# A nanobody interface with a GFA domain-containing protein

## The starting design

The target was a GFA domain-containing protein from *Phanerochaete sordida*, and the binder was a nanobody (VHH). All structures and statements about binding here come from computation, not from experiment.

Target sequence: MSSQTDTPTETRQYNGACHCGKFKYTFPHAPFDNGETEVYSCNCSSCTASGLLPLRVPAKDFTFTAGTLDGLTRYTWNTGKYVHHFCPVCGTETVLTYDDNVTVNARTVAGLDLEKLKLKKFDGANLL

Starting nanobody: EVQLVESGGGLVQAGGSLRLSCVASGIDVEDLFMAWYRQPPGNERDWVATIYGDRISYADSVKGRFTVSRDNAKNTLYLQMNSLEPEDTATYYCWDFLLTIWGQGTLVTVSS

Structure prediction before any mutation:
């Protein structure tokens, strides 16, 4: 059983943004564009419509550098606890929150080659 | 601090039953988009079942034998495994999709 405190690889500082740039943010993460970090892609109706690729980030180190969380358009469905946040101008899904937990849409990370991600499929379509 | 902790694994004879638990902290299981996965020795993780809200889906290999349930008062997700076969031998994990959180896993060994 691996310890969460025993991650030996360097962390990098990543930048994300919505398409129009009204919302920008930065966060630390271990390298995930080298084929080592699994990023799950769901075929459920919500994820298909929005293109969400969830990437969990340390909330304490996640920082907006343009805009604020309150400026994003909020969308909830089902239980209402997962909050999807969209840019009200360009429609990009930026982050998902659950209480004080933050998940970044990996598609919004600057300079990231999405074809180098270790994508894993997750079948959520039958849960409609 | 969100954490998922599996338990209830062990050695069981073929045809037997076992119930696994996944205790969540820092989040409520009622709200989660969760799955059970299993990793047979030397193989990749395989999907077993998913629960979100009142909807549940199962892999074909476990339909009719495995049942997912939850106890919100104990903040626990369960996997009831009946009619176990040697092919069910694996480390079983619970997982939250949107928060990308895995538990540590619990080993199930089914002997013939």

Numbering runs sequentially along each chain, not by an antibody scheme. Residues belong to the nanobody unless marked as the target's.

In the starting model, CDR3 lay across the target's strands. F97 touched target Y40, C42, C47, P54 and F122, while L98 met target Y82 and L96 and made a backbone hydrogen bond to target T103. In CDR1, F33 sat against target C42, Y82, F122 and L127, and D28 and D31 formed salt bridges with target K81. CDR2 reached the target's W77 loop and C-terminal tail. Each mutant was built on and compared with the template, the best design up to that point.

## The rim of the interface

The first mutant, I56V with I101->T alongside it, ranked worse. In the template, I56 of CDR2 grazed target L127, and I101 of CDR3 lay against target R56. Both mutations removed nonpolar surface, but the mutant could not be placed reliably, so the cause remained open.

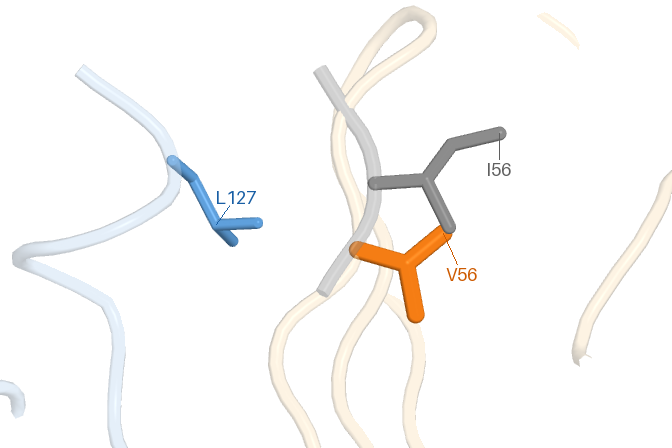
I56->V beside target L127, with the old side chain gray, the new one orange and target residues blue. Only one of the repeated predictions is pictured each time, with dashes for its possible hydrogen bonds; the text follows the consensus of the predictions, so the two can differ.

With I27->R and I56->L, predicted affinity fell sharply. I27 in CDR1 had rested on target Y98, and arginine may have been a poor substitute for that compact hydrophobic contact. The binding mode was too uncertain to test this or to judge leucine at 56.

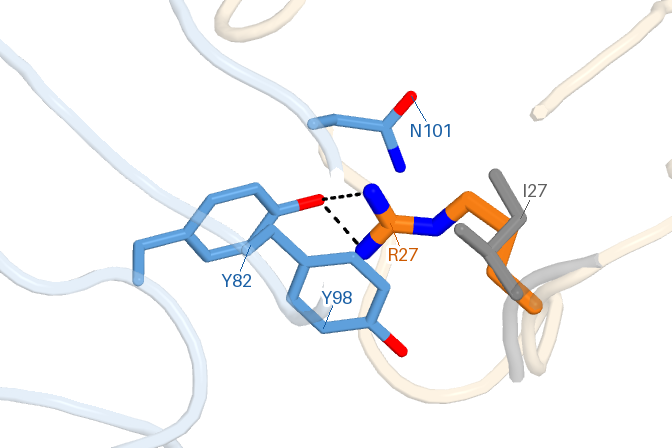
I27->R with target Y82, Y98 and N101.

Y52->S with L99->D was predicted to be deleterious. Y52 in CDR2 had touched target W77 and N78, and L99 in CDR3 had touched target Y82 and Y98. No dependable model emerged, although losing a ring and placing a charge among aromatic residues could both be costly.

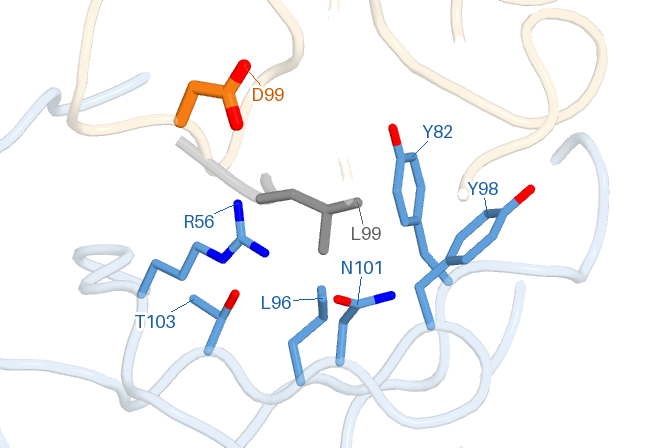
L99->D, laid onto the template's pose, with target Y82, L96 and Y98.

G53->Y and D96->S together were predicted to diminish binding. G53 in CDR2 had no stable contact, whereas D96 in CDR3 hydrogen-bonded to target Y82. The shorter serine might not reach that partner, but the mutant's position on the target was unresolved.

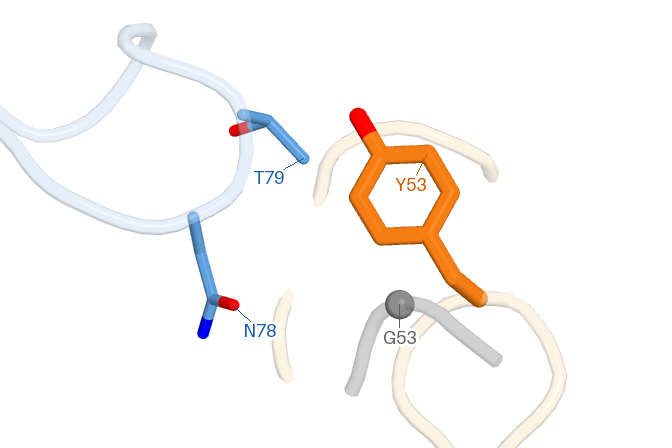
G53->Y near target N78 and T79.

## CDR3 and the neighbouring loops

L98->Y with T100->Q, both in CDR3, ranked far better. Tyrosine kept leucine's contacts with target Y82 and L96 and its backbone bond to target T103, and also reached target L52 and H84. Q100 touched target P54, as threonine had, while the D28 salt bridge to target K81 was lost. Fuller filling of the pocket around 98 was a plausible explanation, although the mutations were not separated. Both were carried into the new template.

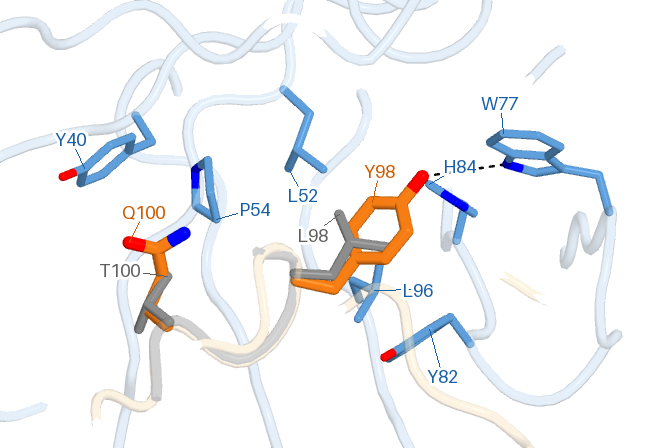
L98->Y and T100->Q with target L52, P54, Y82, H84 and L96.

Predicted affinity fell with L32->M and Y52->H. L32 in CDR1 had contacted target Y82 and Y98, but methionine only brushed the former. Y52 had spanned target W77, N78, T79 and Y82, of which the smaller histidine kept just W77. Thinner packing at either position could account for the decline.

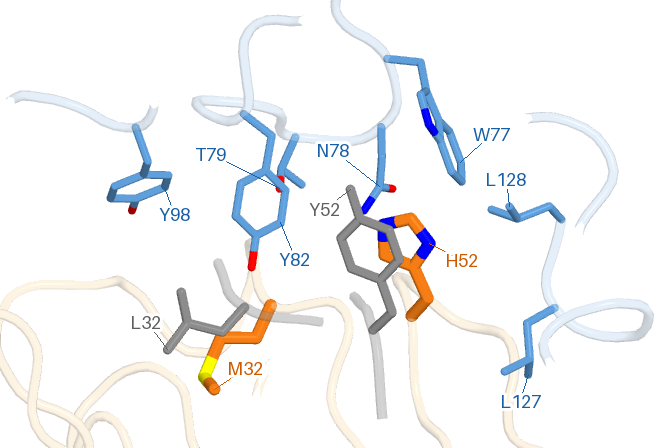
Y52->H and L32->M with target W77, N78, T79, Y82 and Y98.

The pair D96->R and F97->R was predicted to be strongly deleterious. It replaced the hydrogen-bond partner of target Y82 and the ring nestled among target Y40, C42, C47, P54 and F122. Adjacent positive charges probably suited this largely nonpolar surface poorly, though no trustworthy complex was obtained.

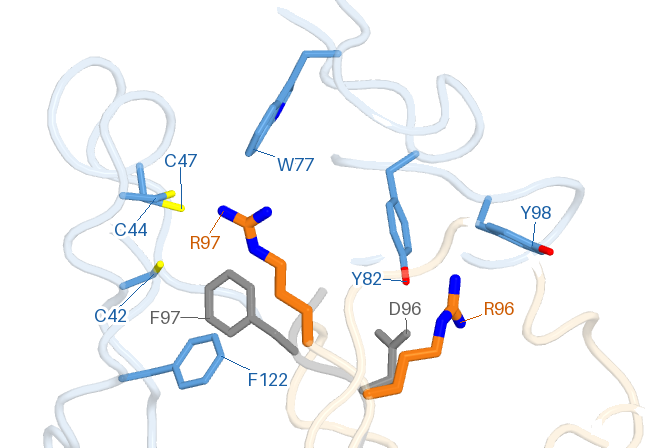
F97->R and D96->R, laid onto the template's pose, with target C42, C47, Y82 and F122.

F33->L combined with F97->R also ranked far worse. R97 retained target C42 and F122 but lost target Y40, C47 and P54. L33 stayed against target F122 and L127 but gave up both the packing and the backbone bond with target Y82. The results suggested that this patch favors aromatic rings, although F97->R was never tested alone.

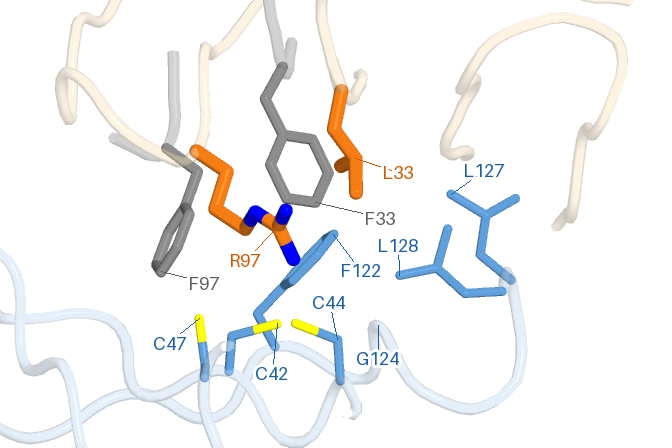
F97->R and F33->L with target C42, C47, F122 and L127.

## Around target K81, Y82 and Y98

D31->Y with Y98->L was predicted to diminish binding greatly. D31 in CDR1 had made a backbone bond to target T79, touched target K81 and hydrogen-bonded to target Y98, whereas tyrosine merely lay against target N78 and T79. Restoring leucine at 98 forfeited target L52 and H84, consistent with a preference for a ring there.

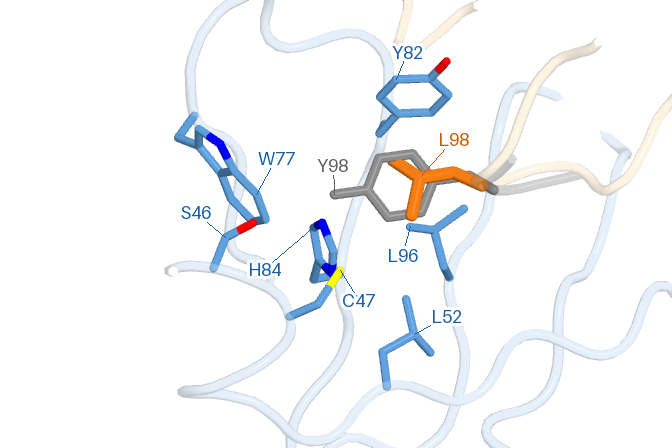
Y98->L with target L52, Y82, H84 and L96.

When D31->Y was paired with L99->Y, predicted affinity again dropped steeply. Y31 kept contact with target T79 and K81 but lost target Y98. Residue 99 also left target Y98, touching target R56 and hydrogen-bonding to target N101 instead. Losing these contacts with the target's tyrosine may have outweighed the new bond.

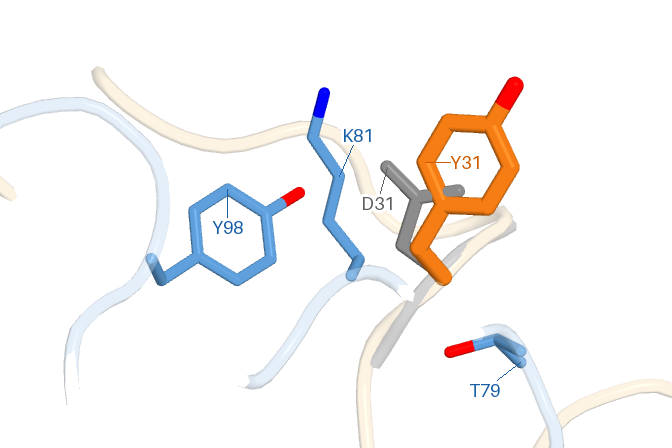
D31->Y with target T79, K81 and Y98.

D31->G with L99->F ranked worse. Glycine preserved only the backbone bond to target T79. F99 kept target Y98 and spread onto target Y82, L96, N101, V102 and T103, yet the broader contact brought no net gain. One reading was that the aspartate, small and able to accept hydrogen bonds, was worth more than the added packing.

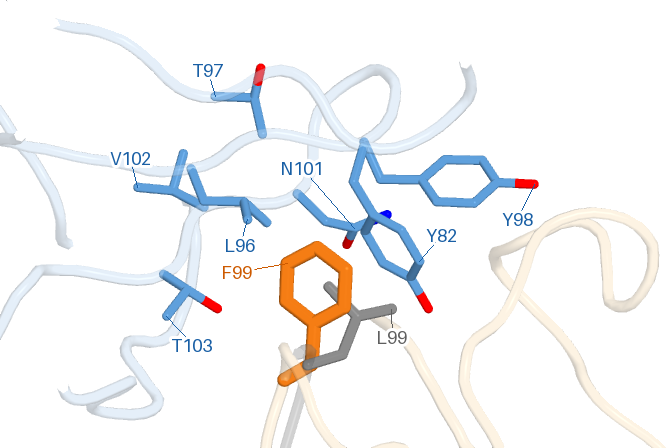
L99->F with target Y82, L96, Y98, N101, V102 and T103.

G53->N with Y98->F was predicted to boost binding. N53 only skimmed target N78, much as glycine had skimmed that loop. F98 kept all of the tyrosine's contacts and added target C47 and L128. Without a hydroxyl, the ring may have settled better into this mostly hydrophobic pocket, though a contribution from N53 could not be excluded. This mutant became the template.

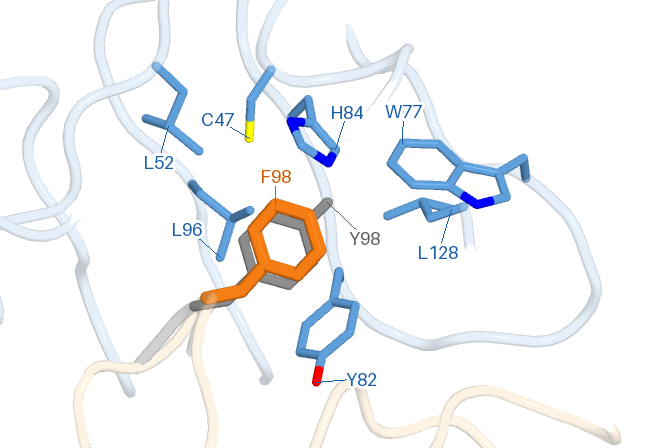
Y98->F with target C47, L52, Y82, H84, L96 and L128.

## The face against target Y40 and F122

A35->Y with W95->Y was predicted to be highly deleterious. At the end of CDR1, Y35 kept alanine's contact with target F122 and added target D123. In CDR3, Y95 met target Y40 and F122, as tryptophan had. However, F33 lost target F122, and the salt bridge between framework E44 and target K120 disappeared, suggesting that bulk at 35 disturbed its neighbours.

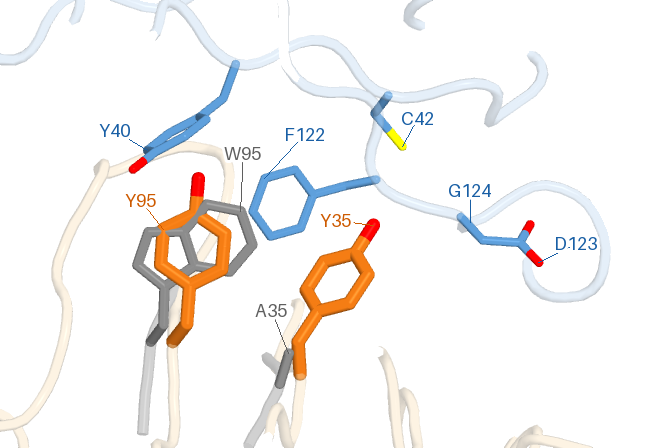
A35->Y and W95->Y with target Y40, F122 and D123.

Predicted affinity fell for N53->A with F97->Y. Alanine, like asparagine, made only glancing contact with target N78. Y97 kept the phenylalanine's packing and added hydrogen bonds to the backbone of target Y40 and C42, while Y52 lost its bond to target W77. The new bonds may not have repaid the cost of burying a hydroxyl, but the contacts gave no clear answer.

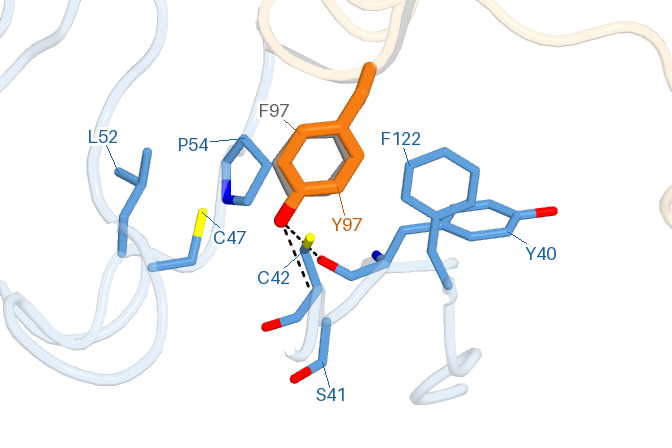
F97->Y with target Y40, C42, C47, P54 and F122.

The mutant carrying A35->I and L99->I ranked far worse. I35 still touched target F122, and I99 kept target Y98 while adding target N101. Elsewhere, D31 gained a salt bridge with target K81, but CDR1 lost hydrogen bonds to target T79 and Y98, and E44 approached the like-charged target E38. The branched side chains may have shifted the nanobody, again hinting at limited room at 35.

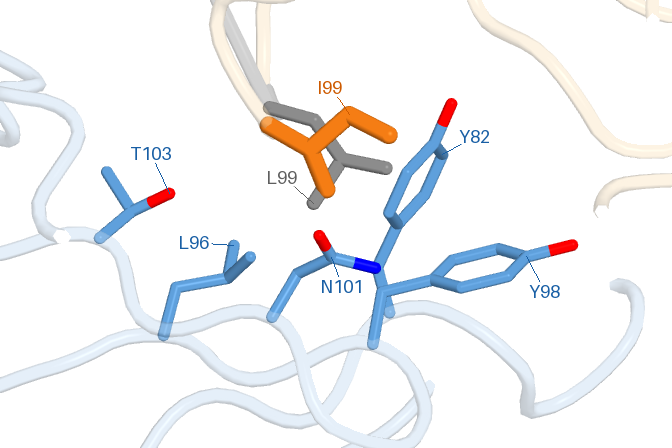
L99->I with target Y82, Y98 and N101.

F33->Y with L99->F was predicted to diminish binding severely. F33 had been enclosed by target C42, Y82, F122, L127 and L128, while L99 touched target Y98. Since F99 had been accommodated in an earlier model, the hydroxyl at 33 was the likelier problem, but this mutant gave no reliable structure to confirm it.

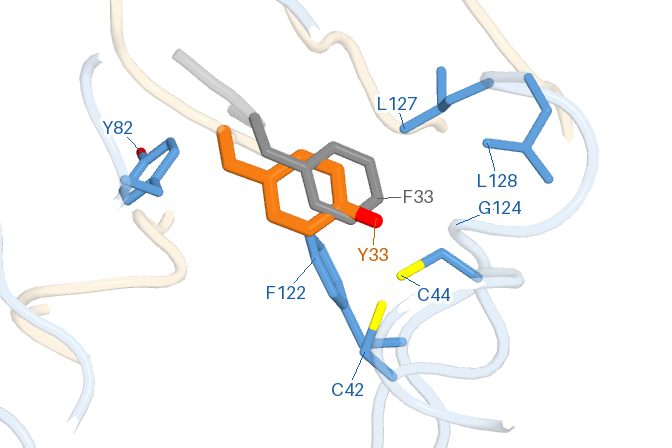
F33->Y with target C42, Y82, F122, L127 and L128.

## Around the target's tail

Y52->L and R55->V, both in CDR2, were predicted to be deleterious. Leucine touched target W77, L127 and L128 but could not reproduce tyrosine's hydrogen bonds to target W77 and N78. Valine kept target L127 but lost arginine's bond to the backbone of target N126. These loops appeared to favor polar groups as well as packing.

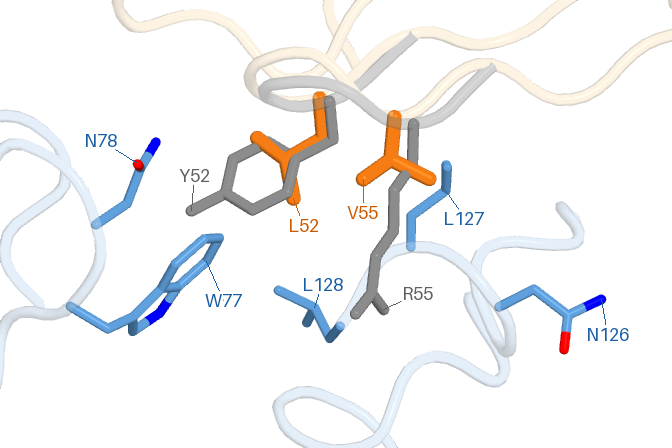
Y52->L and R55->V with target W77, N78, N126, L127 and L128.

L32->I with F98->Y ranked worse. I32 lost target Y98 and scarcely reached target Y82, as methionine had before. Y98 gave up target C47 and L128, reversing the contacts gained with phenylalanine. Either loss could have contributed.

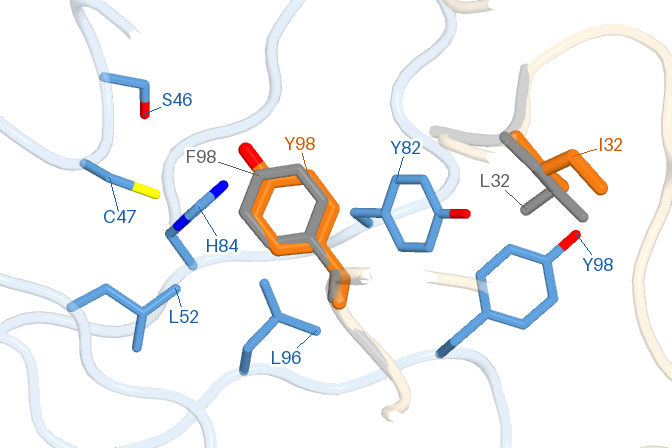
F98->Y and L32->I with target C47, L52, Y82, H84, L96 and Y98.

## The final design

The best design carried G53->N, L98->F and T100->Q relative to the start. It ranked far better than the starting nanobody, and its interface was predicted with confidence.

Final nanobody: EVQLVESGGGLVQAGGSLRLSCVASGIDVEDLFMAWYRQPPGNERDWVATIYNDRISYADSVKGRFTVSRDNAKNTLYLQMNSLEPEDTATYYCWDFFLQIWGQGTLVTVSS

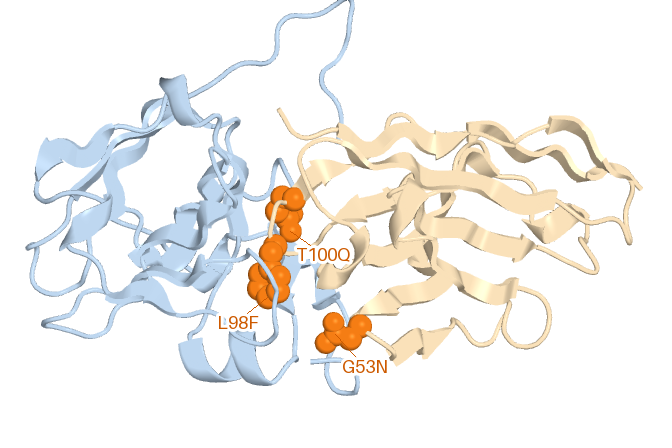
The final complex, with the target pale blue, the nanobody pale orange and the changed side chains as orange spheres.

## What the target favors

Because mutations came in pairs, preferences at single positions are inferences. The predictions favor a core of phenylalanines: F97 against target Y40, C42, C47, P54 and F122; F98 in the pocket lined by target L52, Y82, H84 and L96; and F33 between target Y82, F122 and the tail. At 98, designs with tyrosine ranked above those with leucine, and those with phenylalanine ranked highest.

Around this core, the predictions favor a small alanine at 35 beside W95, and leucines at 32 and 99, with I27, against target Y98. Hydrogen-bonding side chains suit the edges: D31 and Y52 at the target's W77–T79 loop, R55 at its tail and D96 at target Y82. N53 and Q100 were retained without clear evidence of their own value.

The predictions argue against charge at 97 or 99, an added hydroxyl on the core rings, bulk at 35, and tyrosine or glycine at 31. Extra contacts did not raise predicted affinity when existing ones were lost in exchange.